# Antibody Fv design against HypA/HybF

The target is the hydrogenase nickel incorporation protein HypA/HybF from Bacteroidota. Its site spans helices and neighbouring loops, with many basic side chains beside a hydrophobic patch.

Target: MIVKCKNCLPKEGIDIPDFAIAEKSKLMALTVQSPLHSTKYIIDNFKLSHRDAKYIVTHINKIYGQCNRCKFDHLDEEYMSCPECGALNFNWKTDNGGEI

Starting Fv: VH: QVQLVESGGGVVRPGRSLRLSCAASGFTFSSYEMNWVRQAPGKGLEWVAYISYSGSSKYYRDSVKGRFTISRDDSKNTLYLQMNSLRTEDTAVYYCARDRQLDPKTLVYSGPFDVWGLGTTVTVSS VL: DIVMTQSPLSLSVTPGEPASISCRSSQSLVDGNGFVDVDWYLQKPGHSPQLLIYLVSNRASGVPDRFSGSGSGTEYTLKISRVEAEDVGVYYCMQDSYEPPTFGQGTKLEIK

Backbone model:
Amino acid sequence: MIVKCKNCLPKEGIDIPDFAIAEKSKLMALTVQSPLHSTKYIIDNFKLSHRDAKYIVTHINKIYGQCNRCKFDHLDEEYMSCPECGALNFNWKTDNGGEI
Amino acid sequence: QVQLVESGGGVVRPGRSLRLSCAASGFTFSSYEMNWVRQAPGKGLEWVAYISYSGSSKYYRDSVKGRFTISRDDSKNTLYLQMNSLRTEDTAVYYCARDRQLDPKTLVYSGPFDVWGLGTTVTVSS
Amino acid sequence: DIVMTQSPLSLSVTPGEPASISCRSSQSLVDGNGFVDVDWYLQKPGHSPQLLIYLVSNRASGVPDRFSGSGSGTEYTLKISRVEAEDVGVYYCMQDSYEPPTFGQGTKLEIK
């Protein structure tokens, strides 16, 4: 799927995998541990370039609804721009046995 | 022993083309993503372009997009920058630089642009 | 593009004295996951740049321990605890938290 970040290069966006719920949960958990762990996972399991993987990881939210860039906390869709700062947020809804 | 050497710079008039080459030695070139970075006379450093391991992903700064093309030939351990429709603001020393790696055992990044070439000078003047 | 602003733009230091160079970003370089990528380079006269510090505070291989990096948010600092004659050149900060990588304008360090 194509995702676009208006403040990022490339301006056309990048094509990312259509991640399954289990993959979203895995990537969020790895990113909480370290963004580098999720970057490595993407490179190894999806064969993406390092910079494409980094583009993905920088837009993963630690917590559903909370912007990855600013303090806005009412995000209610996946792959949306924050209404306060304009940052792209993947904002994945996942179930990992309780809470992420 | 790790080395990058640029060539192909020169003096040209606006609207002309040049092709820069960057010869790599002392490391496994195909394992590294690569970049071009330039420095205008008396000015600072400016990133220009990026290419992934396979060459399938390329990023350009806005001011060169559509005019410059980054490419690589791993069989020759060589990075290229094709520069078309050159402008006076493209006047700079052009460096190639290798990108960081993620250590597979420790999951720690190496530093970005940890090895730079010697630079090749491009002068665009009317 | 994120603008990196260095200060001072030049400094003159007596050998053995400390030096400090700051770099300020036009926006926070720390994302919601805590990732930050600020790097420092030295370009000695007549040479290409060399990596000194990566990921804010890690010294590159072969870099003396008199060099240290720190910072968070929008403010980042390179410190040299005791300046030596070989430290002369232009210092650049770079951010690679967000695409594209962007450099500060440089700080020229000279010996008094």

All structures and outcomes here are computational predictions, not measurements. Numbering is sequential along each chain. Antibody residues are marked VH or VL, and unmarked residues belong to the target. Each variant is made from, and compared with, the working design, meaning the best so far.

## 1. VH 99, VL 31 and 98

This variant has glycine in place of VH Asp99, glutamate in place of VL Asp31 and glutamine in place of VL Tyr98. The originals respectively form a salt bridge with Arg51, graze Thr58 and Asn68, and rest against Arg69.

It comes out behind in the prediction. No reliable binding pose emerges, possibly because Arg51 loses a charge partner.

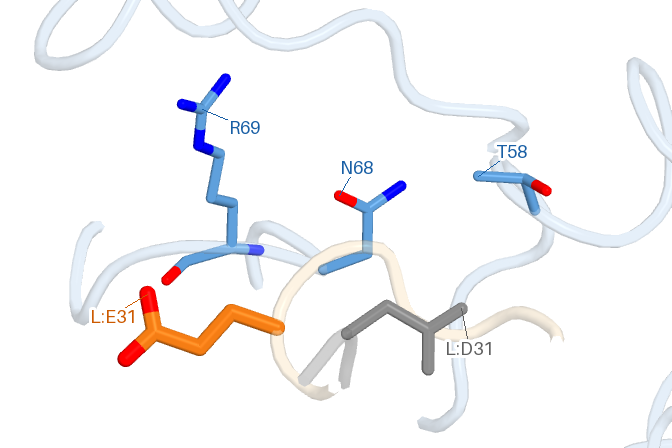
Glutamate (orange) in place of VL Asp31 (gray), with target Thr58, Asn68 and Arg69 (blue). These views use one predicted model apiece and draw its polar contacts as dashes; the text follows the consensus of the predictions, so the two can differ.

## 2. VH 33 and 57

Aspartate goes in place of VH Glu33, which hydrogen-bonds to the backbone and ring of His50. Isoleucine goes in place of VH Ser57, which hydrogen-bonds to Asp52.

Predicted affinity falls. The pose is uncertain, but aspartate may be too short, and isoleucine has no hydroxyl to offer.

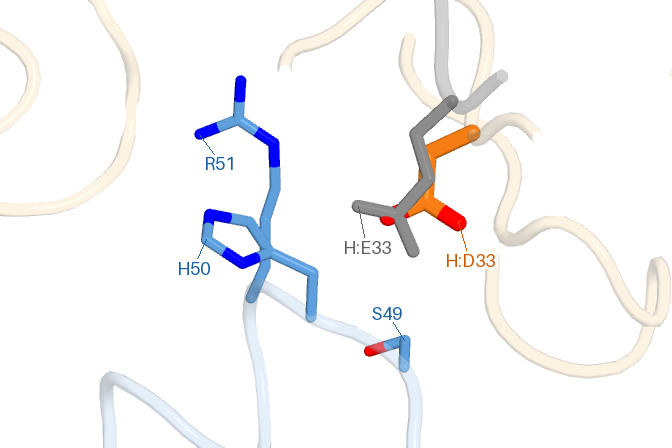
Aspartate in place of VH Glu33, with Ser49, His50 and Arg51.

## 3. VH 109, VL 98 and 99

Phenylalanine stands in place of VH Tyr109, which touches Leu36 and hydrogen-bonds to His50. Aspartates stand in place of VL Tyr98, against Arg69, and VL Glu99, paired with Arg51.

The predicted gain is large, and this becomes the working design. VH Phe109 nestles among Leu36, Thr39, Lys40 and Ile43, VL Asp99 keeps the salt bridge, and VL Asp98 only brushes Arg69. Better nonpolar packing and added negative charge near a basic surface may both contribute.

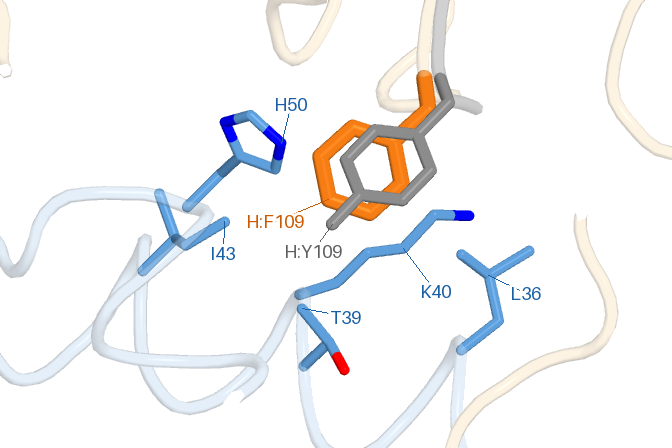
Phenylalanine in place of VH Tyr109, old binder overlaid on the new pose, with Leu36, Thr39, Lys40 and Ile43.

## 4. VH 33, 59 and 99

The mutations are serine in place of VH Glu33, aspartate in place of VH Tyr59 and tyrosine in place of VH Asp99. The original acids hold His50 and Arg51, while VH Tyr59 covers Leu9 and Pro10 and hydrogen-bonds to Asp52 and the Arg51 backbone.

Predicted affinity falls steeply, leaving no dependable pose. Removing several central contacts together is the likely cause.

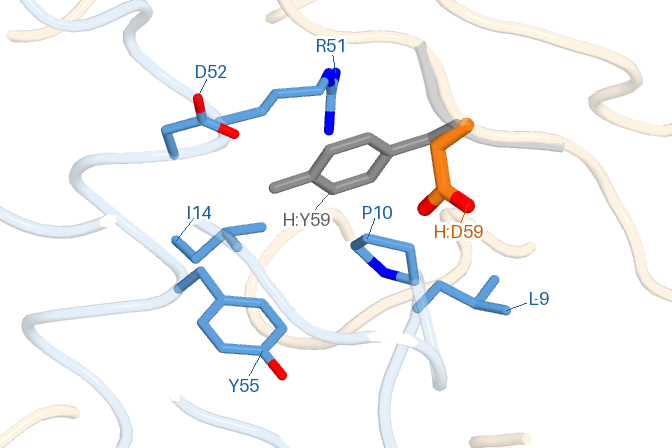
Aspartate in place of VH Tyr59, overlaid on the earlier pose, with Leu9, Pro10, Arg51 and Asp52.

## 5. VH 33 and 109

Here aspartate sits in place of VH Glu33, the His50 partner, and tyrosine in place of VH Phe109, which lies along the Leu36 helix.

A large predicted loss follows. VH Asp33 makes no hydrogen bonds to His50, and VH Tyr109 shifts to Leu36 and His50. The shorter acid is a plausible cause, as in variant 2.

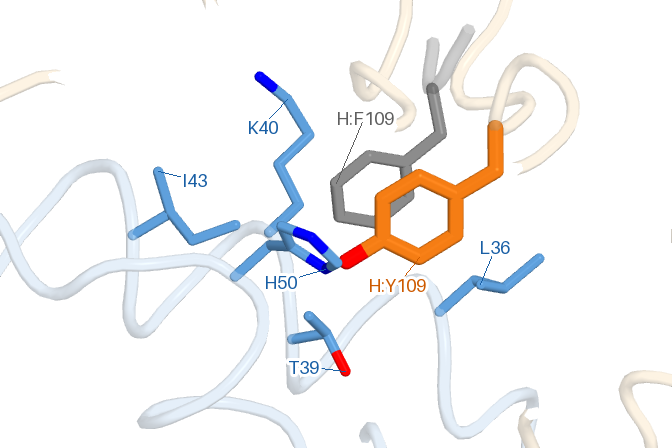
Tyrosine in place of VH Phe109, with Leu36, Ile43 and His50.

## 6. VH 57 and 109, VL 99

Threonines go in place of VH Ser57, bonded to Asp52, and VH Phe109, on the Leu36 helix. Glutamate goes in place of VL Asp99, paired with Arg51.

Together they are expected to hurt badly. The pose is unresolved, though threonine probably covers the helix poorly.

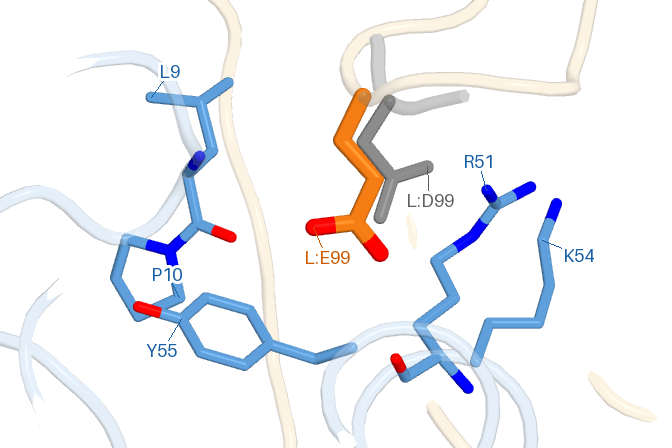
Glutamate in place of VL Asp99, with Leu9, Arg51 and Lys54.

## 7. VH 54, VL 31

This variant puts threonine in place of VH Ser54 and histidine in place of VL Asp31. Neither original consistently touches the target.

Predicted affinity rises sharply, and both mutations enter the working design. VL His31 lies against Thr58 and Arg69 and hydrogen-bonds to the latter, as does the VL Ser28 backbone. VH Thr54 still makes no lasting contact, which points toward the histidine, although neither mutation is tested alone.

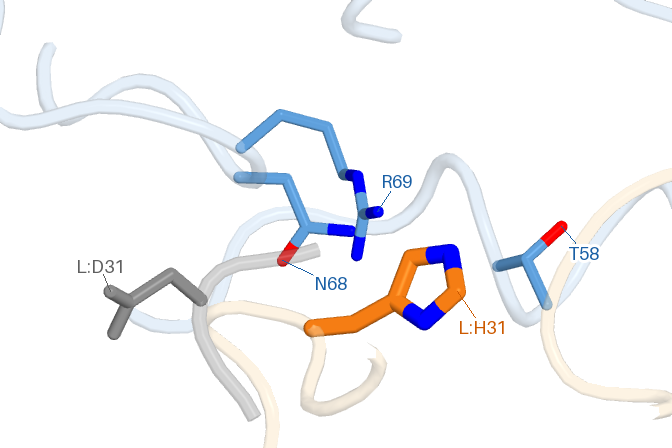
Histidine in place of VL Asp31, old binder overlaid on the new pose, with Thr58, Asn68 and Arg69.

## 8. VH 33, 50 and 99

Asparagine appears in place of VH Glu33, aspartate in place of VH Tyr50 and tryptophan in place of VH Asp99. The originals make polar contacts with His50, Ser49 and Arg51, respectively.

The result is a predicted loss. VH Asp50 takes over the Arg51 salt bridge and VH Trp99 leans on His50 and Arg51, but VH Asn33 scarcely reaches His50. The new contacts apparently cannot repay the lost hydrogen bonds.

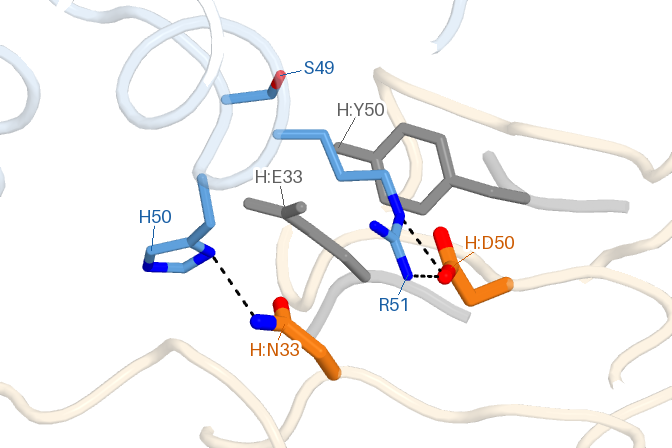
Asparagine in place of VH Glu33 and aspartate in place of VH Tyr50, with Ser49, His50 and Arg51.

## 9. VH 109, VL 31 and 100

The variant carries threonine in place of VH Phe109, aspartate in place of VL His31 and leucine in place of VL Pro100. The outgoing rings contact the Leu36 helix, Thr58 and Arg69, and Leu9, respectively.

It comes out far behind in the prediction, without a trustworthy pose. Lost packing at separate patches may add up.

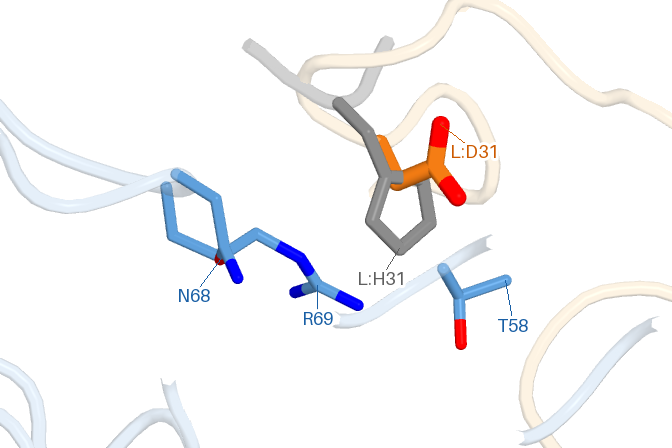
Aspartate in place of VL His31, with Thr58, Asn68 and Arg69.

## 10. VH 102 and 109, VL 29

Valine goes in place of VH Leu102, against Lys40, and leucine in place of VH Phe109, on the same helix. Alanine goes in place of VL Leu29, which grazes Arg69.

Predicted affinity is about level, so the working design stays. The smaller side chains make little contact, but the VH Pro104 backbone gains a hydrogen bond to Lys40 and VH Tyr59 bonds to the Arg51 backbone, perhaps compensating.

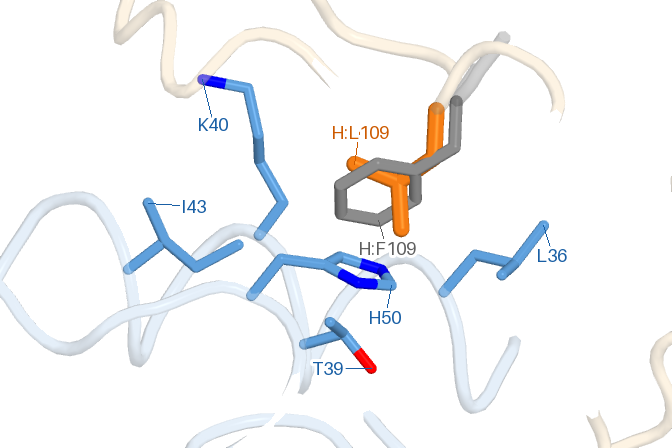
Leucine in place of VH Phe109, with Leu36, Lys40 and Ile43.

## 11. VH 53 and 109, VL 35

Arginine stands in place of VH Tyr53, which contacts Lys47 and Ser49. Tyrosines stand in place of VH Phe109, on the Leu36 helix, and VL Phe35, against Pro35, Lys54 and Thr58.

The variant comes out ahead in the prediction and becomes the working design. VH Tyr109 now meets Lys40, Ile43 and His50 and hydrogen-bonds to Asp44. VL Tyr35 keeps the same neighbours, VH Arg53 has no stable partner, and VH Asp99 loses its salt bridge. New hydrogen bonds, also from VH Tyr50 to the Arg51 backbone and VH Ser57 to Ser49, may outweigh the losses.

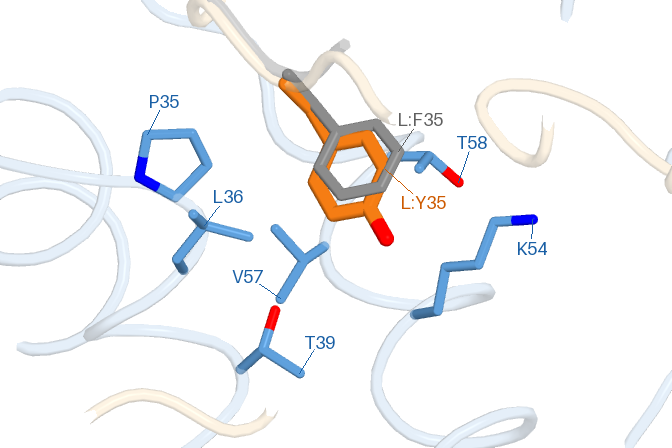
Tyrosine in place of VL Phe35, with Pro35, Lys54 and Thr58.

## 12. VH 33 and 57, VL 101

The mutations are aspartate in place of VH Glu33, valine in place of VH Ser57 and tyrosine in place of VL Pro101. The originals contact His50, Ser49 and Asp52, and Arg51, respectively.

The predicted loss is large. VL Tyr101 hydrogen-bonds to Arg51, but both VH positions give up their hydrogen bonds, which probably costs more.

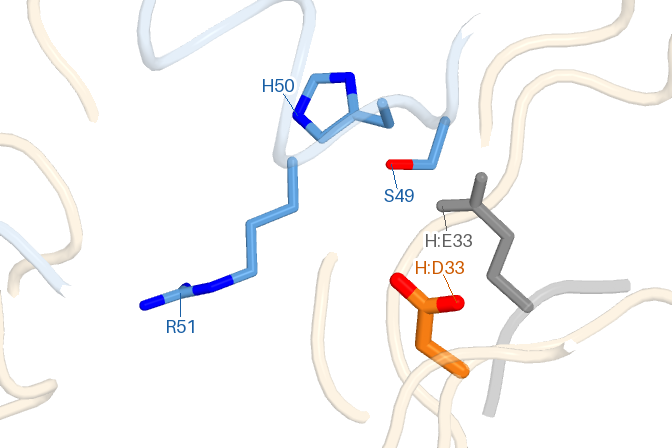
Aspartate in place of VH Glu33, with Ser49, His50 and Arg51.

## 13. VL 31, 32 and 99

Tyrosine goes in place of VL His31, against Thr58 and Arg69, and tryptophan in place of VL Gly32, whose backbone bonds to Asn68. Methionine goes in place of VL Asp99, which touches Cys8 and Leu9 and pairs with Arg51 and Lys54.

Predicted affinity falls sharply. Both new rings hydrogen-bond to the Ile60 backbone and touch Asn68, while VL Met99 merely rests on Arg51. The lost salt bridges and Asn68 hydrogen bonds likely outweigh the added packing.

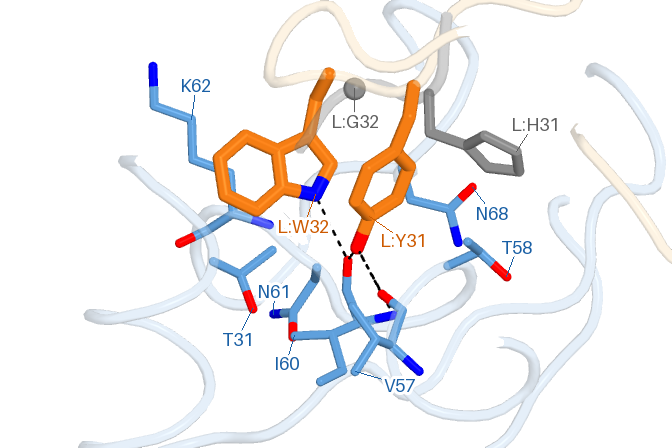
Tryptophan in place of VL Gly32 and tyrosine in place of VL His31, with Thr58, Ile60, Lys62 and Asn68.

## 14. VH 33, VL 32 and 97

This variant has aspartate in place of VH Glu33, glutamate in place of VL Gly32 and phenylalanine in place of VL Ser97. The originals respectively hold His50, bond to Asn68, and skim Lys54 and Thr58.

The combination is expected to hurt considerably. The hydrogen bonds to the His50 and Asn68 backbones survive and VL Phe97 meets Arg69, but VH Tyr50, VH Ser57 and VL Ser28 lose hydrogen bonds, suggesting a disturbed fit.

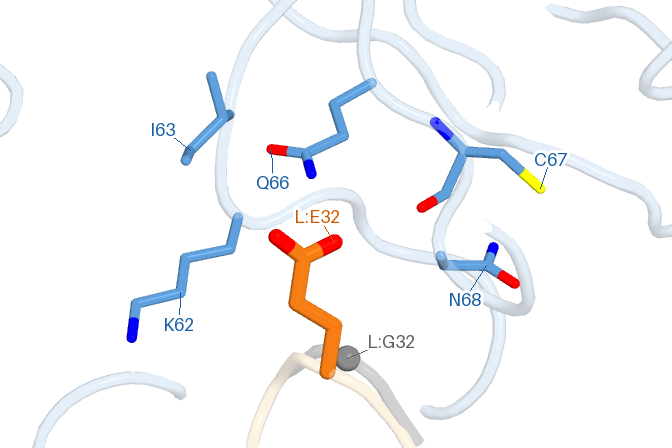
Glutamate in place of VL Gly32, with Lys62 and Asn68.

## 15. VH 33, VL 35 and 97

Aspartate sits in place of VH Glu33, beside His50, with phenylalanine in place of VL Tyr35 and tyrosine in place of VL Ser97. Both VL originals border Lys54 and Thr58, the serine only lightly.

This variant finishes far behind in the prediction. VL Tyr97 hydrogen-bonds to Arg69, but VL Phe35 leaves Thr58 and VH Asp33 loses the His50 backbone bond. The short acid is again a suspect.

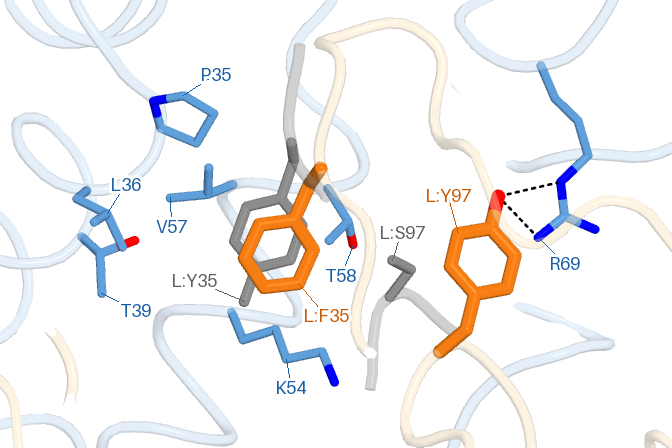
Phenylalanine in place of VL Tyr35 and tyrosine in place of VL Ser97, with Pro35, Lys54, Thr58 and Arg69.

## Final design

Variant 11 is the overall best, far ahead of the start in the prediction and with a confidently modelled interface. It carries VH Arg53 and Thr54 and VL His31, Tyr35, Asp98 and Asp99, while VH 109 returns to tyrosine.

Final Fv: VH: QVQLVESGGGVVRPGRSLRLSCAASGFTFSSYEMNWVRQAPGKGLEWVAYISRTGSSKYYRDSVKGRFTISRDDSKNTLYLQMNSLRTEDTAVYYCARDRQLDPKTLVYSGPFDVWGLGTTVTVSS VL: DIVMTQSPLSLSVTPGEPASISCRSSQSLVHGNGYVDVDWYLQKPGHSPQLLIYLVSNRASGVPDRFSGSGSGTEYTLKISRVEAEDVGVYYCMQDSDDPPTFGQGTKLEIK

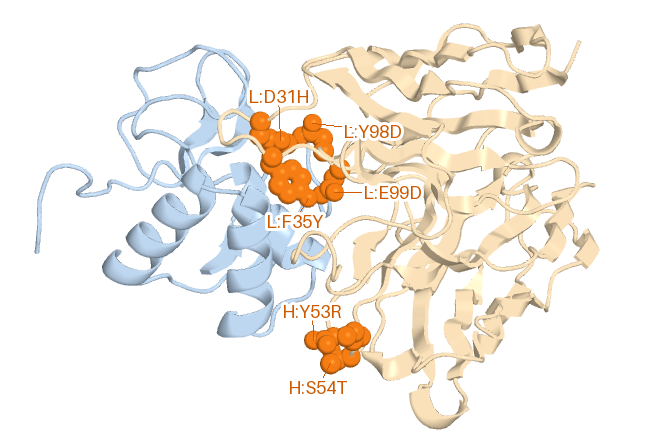
The final complex, target pale blue and antibody pale orange, with side chains that differ from the start as orange spheres.

## What the predictions favor

Mutations always come in groups here, so preferences at single positions are inferences.

The predictions favor acids facing the basic residues: VL Asp96 and Asp99 at Arg51 and Lys54, and VL Asp98 at Arg69. From Ser49 to Asp52, they favor the reach of VH Glu33, the small hydroxyl side chain of VH Ser57, and VH Tyr50 and Tyr59, which both pack and hydrogen-bond. Rings at VL 31 (histidine) and VL 35 cover Thr58, while VL Gly32 lets the backbone meet Asn68. The Leu36 helix suits phenylalanine or tyrosine at VH 109, depending on the surrounding mutations, and tolerates leucine in one combination.

The changes to avoid, seen only alongside predicted losses, are shortening VH Glu33, branching at VH 57, threonine at VH 109, enlarging VL Gly32 or Ser97, and removing the acid at position 99 of either chain. Extra bulk does not appear to make up for lost hydrogen bonds and salt bridges.